Biochemist: The target is a DUF6383 domain-containing protein from Bacteroidota.

Target sequence: MLGGSVVTSEVKISPTTGLSTLAAEGIYVWGERGEISIEIPDSASERTAHIYNVSGMLARTLSLQGTEGQVAVPAGIYIVRIGTAIEKVVVR

Starting minibinder: DNKIKKIGEKYNKKLKKAAGDWMVAMETEFDEKKGIVNFIIILFGEDRAWLFEFEAPKKDYKKIKKNFKEVLKRIKKIVKKYNQ

Predicted complex (target, then binder):
């Protein structure tokens, strides 16, 4: 809850080809053929992944009930946000 | 109430124009129990992003527009800084 004023956060975008800087938080996001896969820790308070395409459109939203989830998407480049954690992924 | 959607669409166009070649995303989330709307705007750079968040009562259109104008201002400043 932000209290009605604009809050700005600046965050790093994790690269698609290396170890994610999110791994220290227990968050793993990766692309496989035709899907995006996500893991979060049991204790995560942020459990919704927001998946944007390169046009900036919200392509998919995934709310994880447990610690793992997958979502089918066309091949392409996507940006996945969970809370303030952001990662760019490639889906083949 | 479609008025919030129309406001969001208007400002989404303005945000994308202000961002130029930079990628912008916007989400609108409603909390019907509290009667509030939350906006999340994301400006994507090459290796970092800026998240702009605000909330307002869902019928406080003046506050919603005011906050969108503030996000516009901040995006223009960031884009100008990093394009120089």
């Amino acid at each position: 809850m932000l209290g009605g004023s604009v809050v700005t956060s600046e965050v790093k975008i994790s690269p698609t080809t290396g170890l994610s800087t999110l791994a220290a938080e227990g968050i793993y996001v990766w692309g496989e053929r035709g899907e995006i896969s996500i893991e979060i820790p049991d204790s995560a308070s942020e459990r919704t992944a927001h998946i944007y395409n390169v046009s900036g459109m919200l392509a998919r939203t995934l709310s994880l009930q447990g610690t793992e989830g997958q979502v089918a998407v066309p091949a392409g480049i996507y940006i996945v946000r969970i809370g303030t954690a952001i990662e760019k992924v490639v889906v083949r | 109430d479609n008025k919030i959607k129309k406001i969001g669409e208007k400002y989404n166009k303005k945000l994308k124009k202000a961002a130029g070649d930079w990628m912008v995303a916007m989400e609108t989330e409603f909390d019907e129990k509290k009667g509030i709307v939350n906006f999340i705007i994301i400006l994507f750079g090459e290796d970092r992003a800026w998240l702009f968040e605000f909330e307002a009562p869902k019928k406080d259109y003046k506050k919603i527009k005011k906050n969108f104008k503030e996000v516009l201002k901040r995006i223009k400043k960031i884009v100008k800084k990093y394009n120089q």

Structural biologist: All the structures and outcomes here are computed predictions, untested by experiment.

Biochemist: What does F52->Q do in the binder's third strand?

Structural biologist: F52 rests against target T8. The mutant ranks better and becomes the baseline. Glutamine keeps that contact and adds a hydrogen bond, so its amide probably suits the threonine hydroxyl, although binder W50 loses its hydrogen bond to target E10.

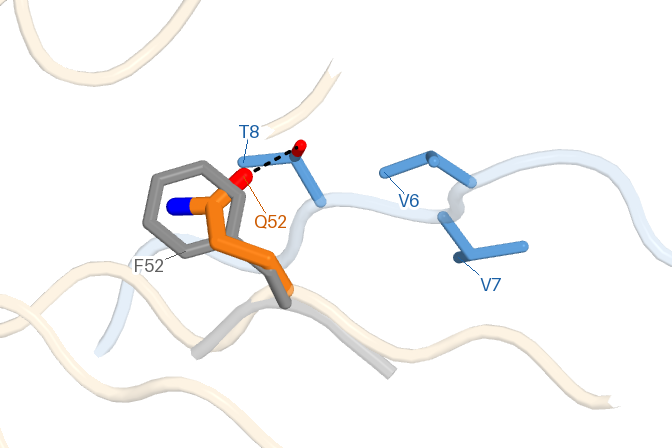
F52->Q near target V6, V7 and T8, with the old side chain gray, the new one orange and target residues blue. Dashes in these pictures mark polar contacts in a single prediction; the text counts only contacts that most of the models share.

Biochemist: And F54->M, further along that strand?

Structural biologist: F54 lies against target V6. The modelled interaction gets weaker, so phenylalanine stays. Methionine still reaches V6, but a flexible chain may cover it less well than a ring.

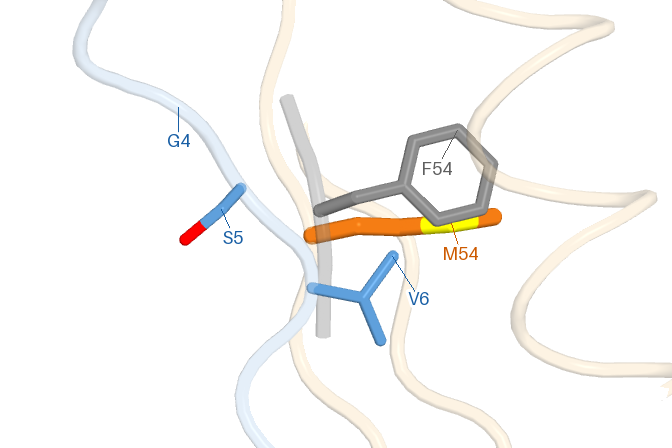
F54->M beside target G4, S5 and V6.

Biochemist: What about L51->T?

Structural biologist: L51, also in strand three, pairs its backbone with target S9. This mutant ranks worse and cannot be placed reliably on the target. Threonine could make the same backbone bond, which suggests that leucine's larger hydrophobic side chain matters.

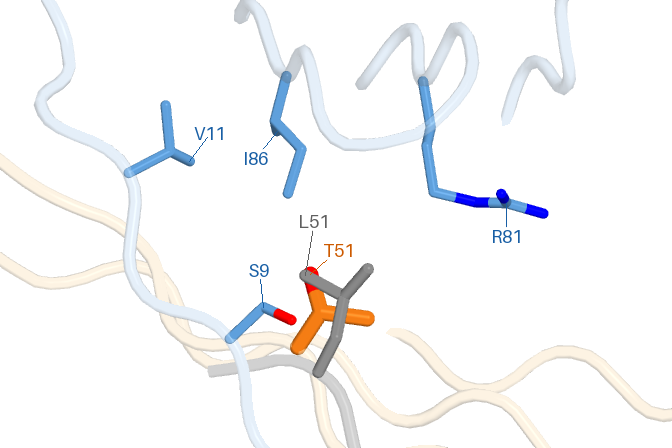
L51->T with target S9, V11, R81 and I86.

Biochemist: Suppose N12->L and Q52->M come together.

Structural biologist: N12, in the first helix, has no steady target partner, while Q52 hydrogen-bonds to target T8. The pair gives a poorer predicted binder. M52 touches target V6 and T8 without that bond, a plausible cost despite some new contacts elsewhere, though neither edit is isolated.

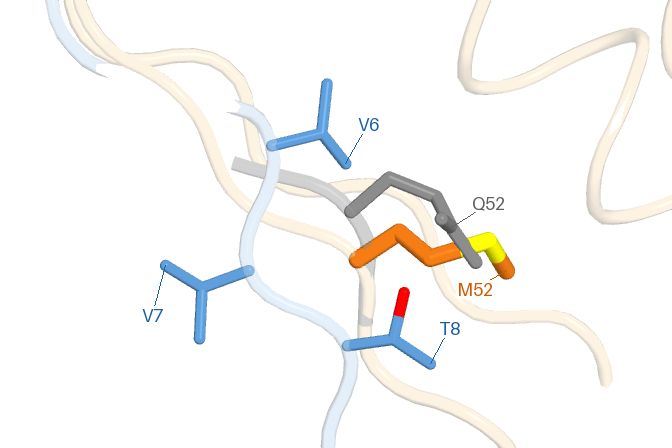
Q52->M beside target V6, V7 and T8.

Biochemist: How do V24->Q and V71->L fare?

Structural biologist: V24, in strand one, grazes target S55 and G56, and V71, in helix two, meets target V6. The mutant ranks worse. Its placement is uncertain, so the contacts cannot tell us which edit is responsible.

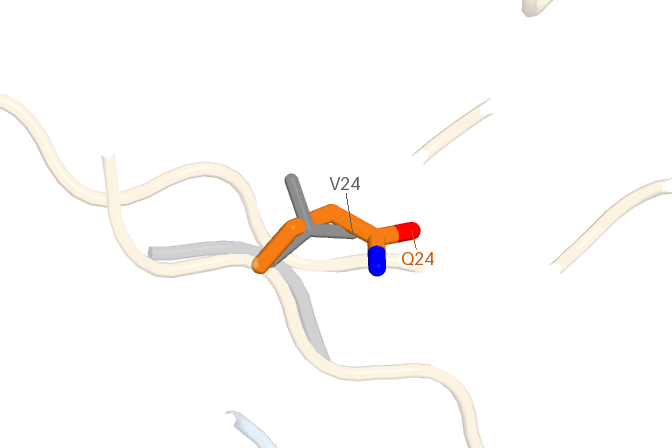
V24->Q, with no target residue near enough to draw.

Biochemist: What happens with M23->E?

Structural biologist: M23 reaches from strand one to target Y52, N53, V54, G56 and I79. The modelled interaction weakens. Glutamate only brushes V54, S55 and G56, and a new salt bridge from binder E29 to target R81 does not compensate. A charge probably suits this largely nonpolar patch poorly.

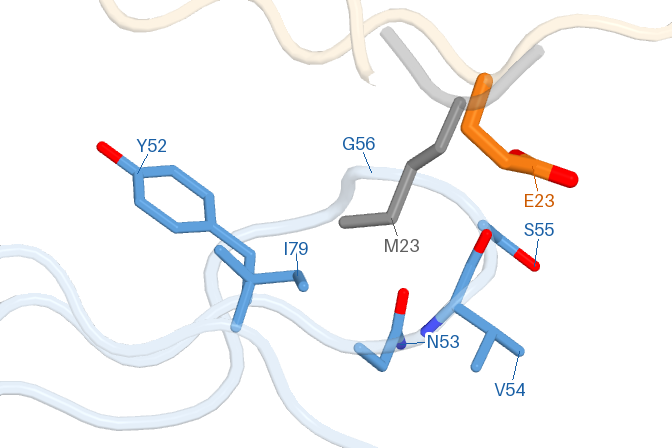
M23->E among target Y52, N53, V54, S55, G56 and I79.

Biochemist: And E27->R with E70->R?

Structural biologist: E27, in strand one, hydrogen-bonds to target H50 and Y52 and forms a salt bridge with R81. E70, in helix two, touches target V6. This mutant ranks far worse, with no dependable binding arrangement. Arginine facing R81 could be repelled, but the two charge reversals cannot be separated.

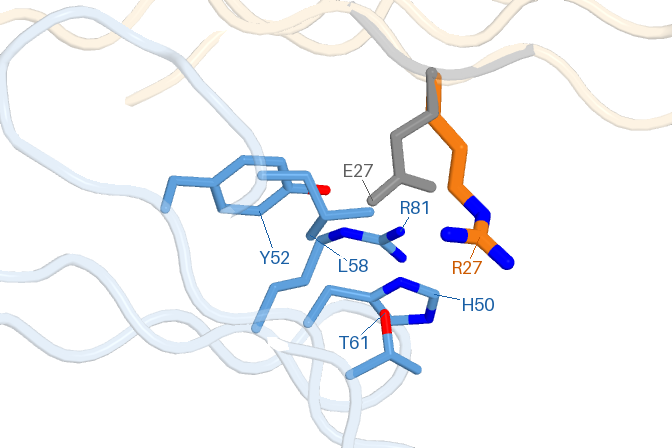
E27->R overlaid on the baseline's pose, with target H50, Y52, L58, T61 and R81.

Biochemist: What does E53->F give?

Structural biologist: E53, in strand three, pairs its backbone with target V7. The result is a much poorer predicted binder whose position is unresolved. That backbone contact alone does not explain the loss.

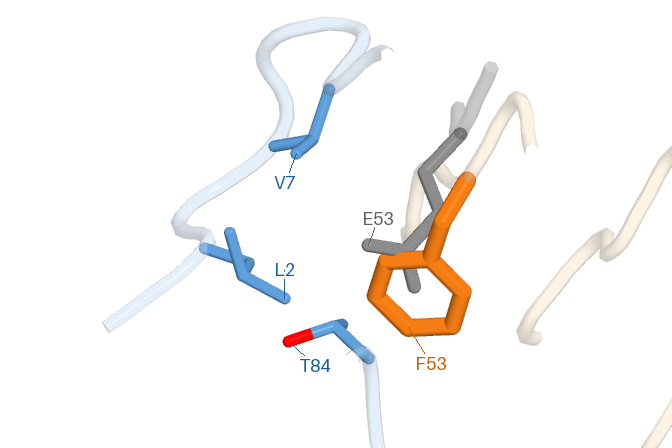
E53->F near target L2, V7 and T84.

Biochemist: How about A49->D in the same strand?

Structural biologist: A49 makes a backbone hydrogen bond with target V11. The modelled interaction gets far weaker, and no clear docking emerges. Aspartate would probably bury a charge among target V11, I13 and I86.

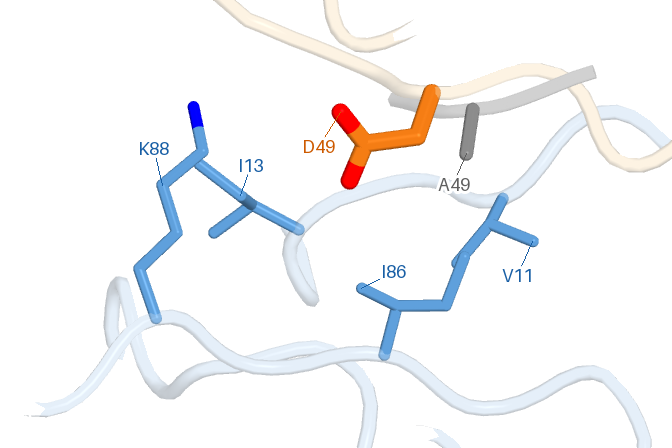
A49->D with target V11, I13, I86 and K88.

Biochemist: And A49->L together with E55->R?

Structural biologist: A49 has that bond to V11, while E55, further along the strand, skims target M1 and G4. The mutant ranks far worse and has no reliable placement. Leucine may crowd the paired strands, though the arginine could also contribute.

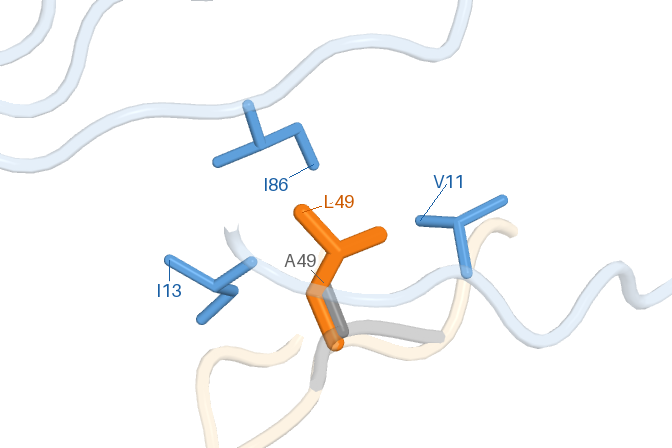
A49->L overlaid on the baseline's pose, with target V11, I13 and I86.

Biochemist: What comes of K16->T plus F54->I?

Structural biologist: K16, in helix one, hydrogen-bonds to the backbone of target S55, and F54 covers target V6. Predicted binding is far poorer, with the complex left uncertain. Threonine may be too short to reach S55, and isoleucine may fit V6 less well, but their shares are unknown.

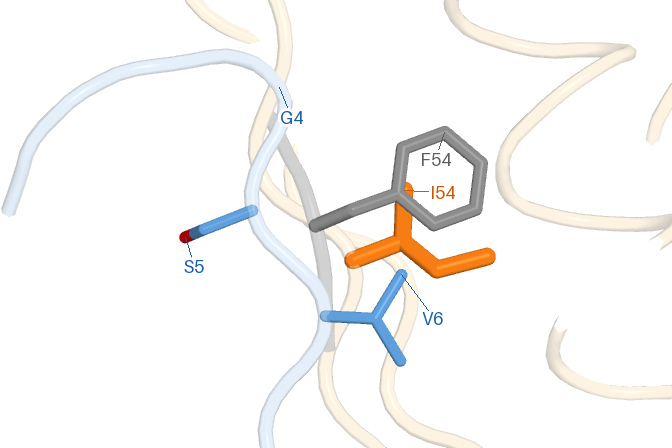
F54->I beside target G4, S5 and V6.

Biochemist: What about R48->T?

Structural biologist: R48, at the start of strand three, forms a salt bridge with target E10. This one ranks far worse, without a trustworthy pose. Threonine cannot supply the charge pairing, which likely helps align the strands.

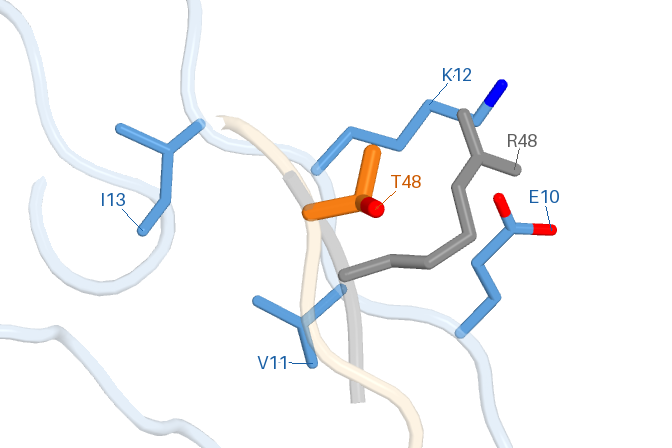
R48->T near target E10, V11, K12 and I13.

Biochemist: Suppose G45->Y is combined with E70->I.

Structural biologist: G45, in the loop before strand three, lightly contacts target I13, and E70 leans on target V6. The modelled interaction becomes much weaker. With no settled pose, this pair alone cannot show why.

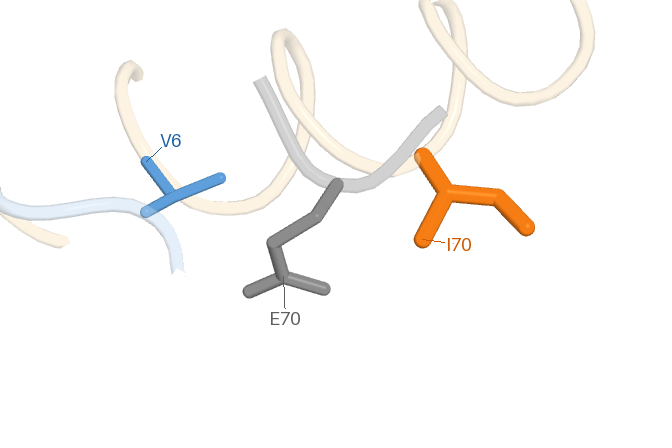
E70->I overlaid on the baseline's pose, beside target V6.

Biochemist: And G45->Y alone?

Structural biologist: It replaces the same glycine near target I13, and it too ranks far worse, with uncertain placement. Tyrosine is therefore enough to do the damage. The loop may need glycine's backbone freedom or lack room for a ring.

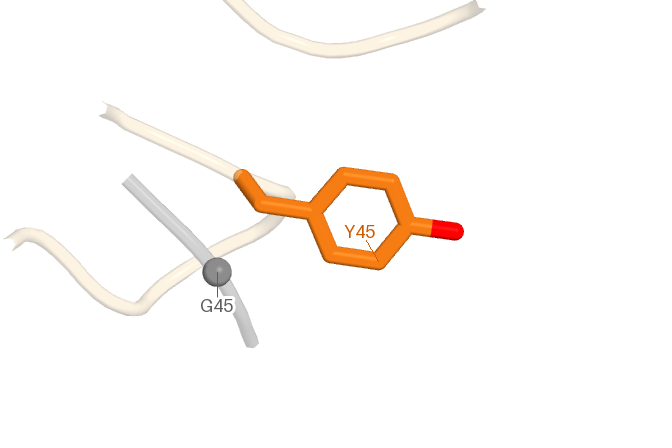
G45->Y overlaid on the baseline's pose, with no target residue near enough to draw.

Biochemist: How does A49->S do?

Structural biologist: Against alanine, paired with target V11, serine ranks worse, and the docking is again unclear. The loss is milder than in the aspartate or leucine mutants, consistent with a site that prefers something both small and nonpolar.

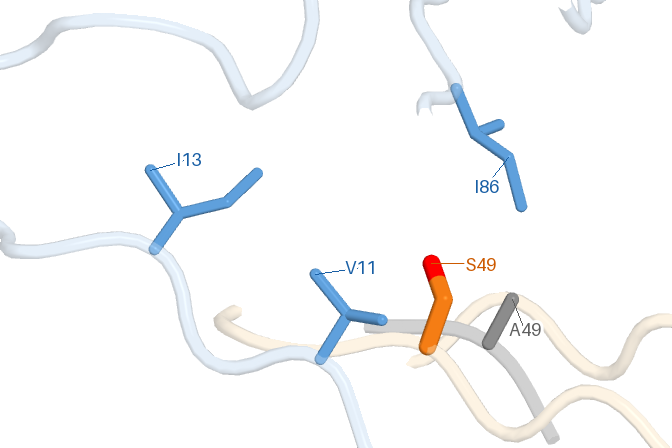
A49->S with target V11, I13 and I86.

Biochemist: What about N12->L with W50->F?

Structural biologist: In the baseline, which still carries only F52->Q, N12 has no steady partner and W50, in strand three, lies over target T8 and E10. The mutant is a better predicted binder, and both edits carry forward. F50 keeps those contacts, while L12 brushes target S55, G56 and M57. Binder M26 gains a backbone bond to target G56, and binder I42 reaches target I86. Both gains also appear in the earlier, poorer N12->L mutant, so leucine may promote them, but neither edit can take sole credit.

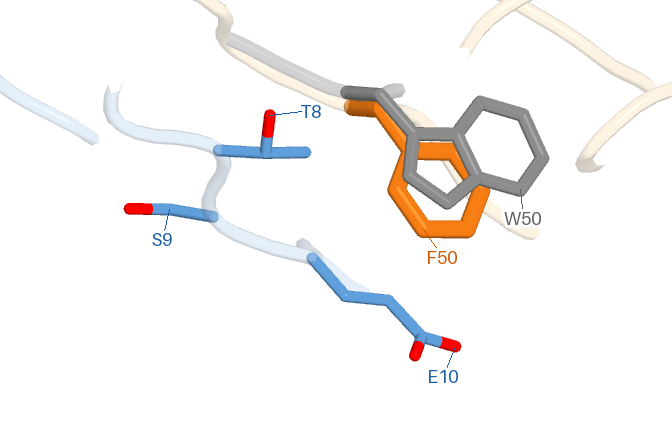
W50->F beside target T8, S9 and E10.

Biochemist: And F44->A in strand two?

Structural biologist: F44 contacts target I13, I79, I86, E87 and K88. The modelled interaction gets stronger, making this the baseline. Alanine only grazes I13, I79 and K88, but the backbone of binder G45 gains a hydrogen bond to K88, while binder N67 loses one to target G4. Removing the ring may let the neighbouring loop settle against the target.

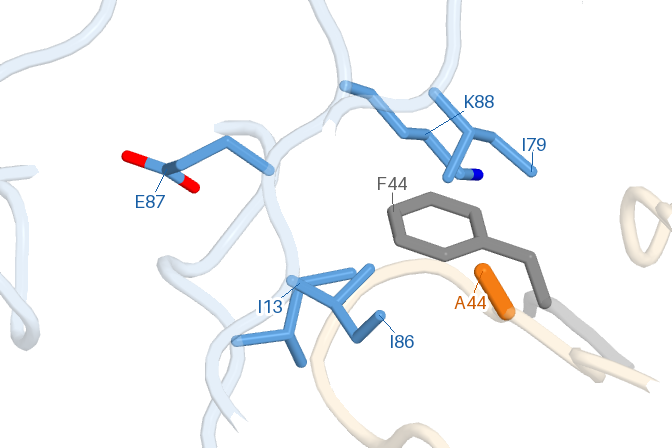
F44->A among target I13, I79, I86, E87 and K88.

Biochemist: Which design comes out best overall?

Structural biologist: The one carrying N12->L, F44->A, W50->F and F52->Q. It ranks far better than the start, and its interface is predicted with confidence.

Final sequence: DNKIKKIGEKYLKKLKKAAGDWMVAMETEFDEKKGIVNFIIILAGEDRAFLQEFEAPKKDYKKIKKNFKEVLKRIKKIVKKYNQ

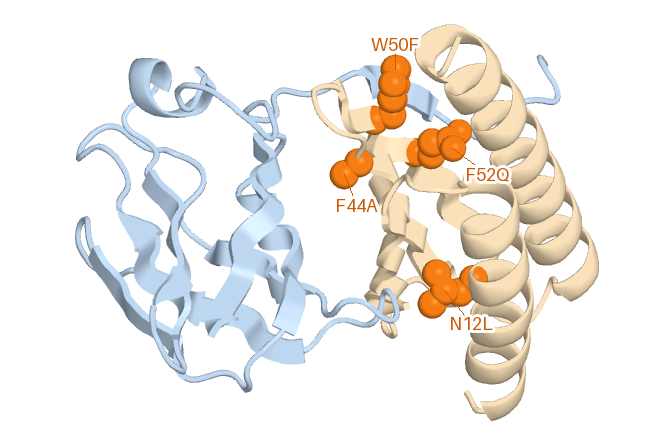
The final complex, with the target pale blue, the binder pale orange and side chains that differ from the start as orange spheres.

Biochemist: So what does this target want from a binder?

Structural biologist: The predictions favor a strand that pairs binder positions 49, 51 and 53 with the backbone of target V11, S9 and V7. Side chains matter even there, with alanine preferred at 49, leucine at 51 and glutamate at 53. Between and around them, the preference is for arginine at 48 facing target E10, an aromatic ring at 50, a hydrogen-bonding glutamine at 52 facing target T8, and phenylalanine at 54, which joins helix two around target V6.

Elsewhere, they favor hydrophobic binder M23 and I42 near target I79, and acidic binder E27 facing target H50, Y52 and R81. The best design also sets L12 and K16 against target G56 and S55, though the evidence for 12, 16, 27 and 50 comes from paired edits. Small residues do best at 44 and 45. The predictions argue against negative charge at 23 or 49, a bulky ring at 45 or 53, and giving up either salt bridge.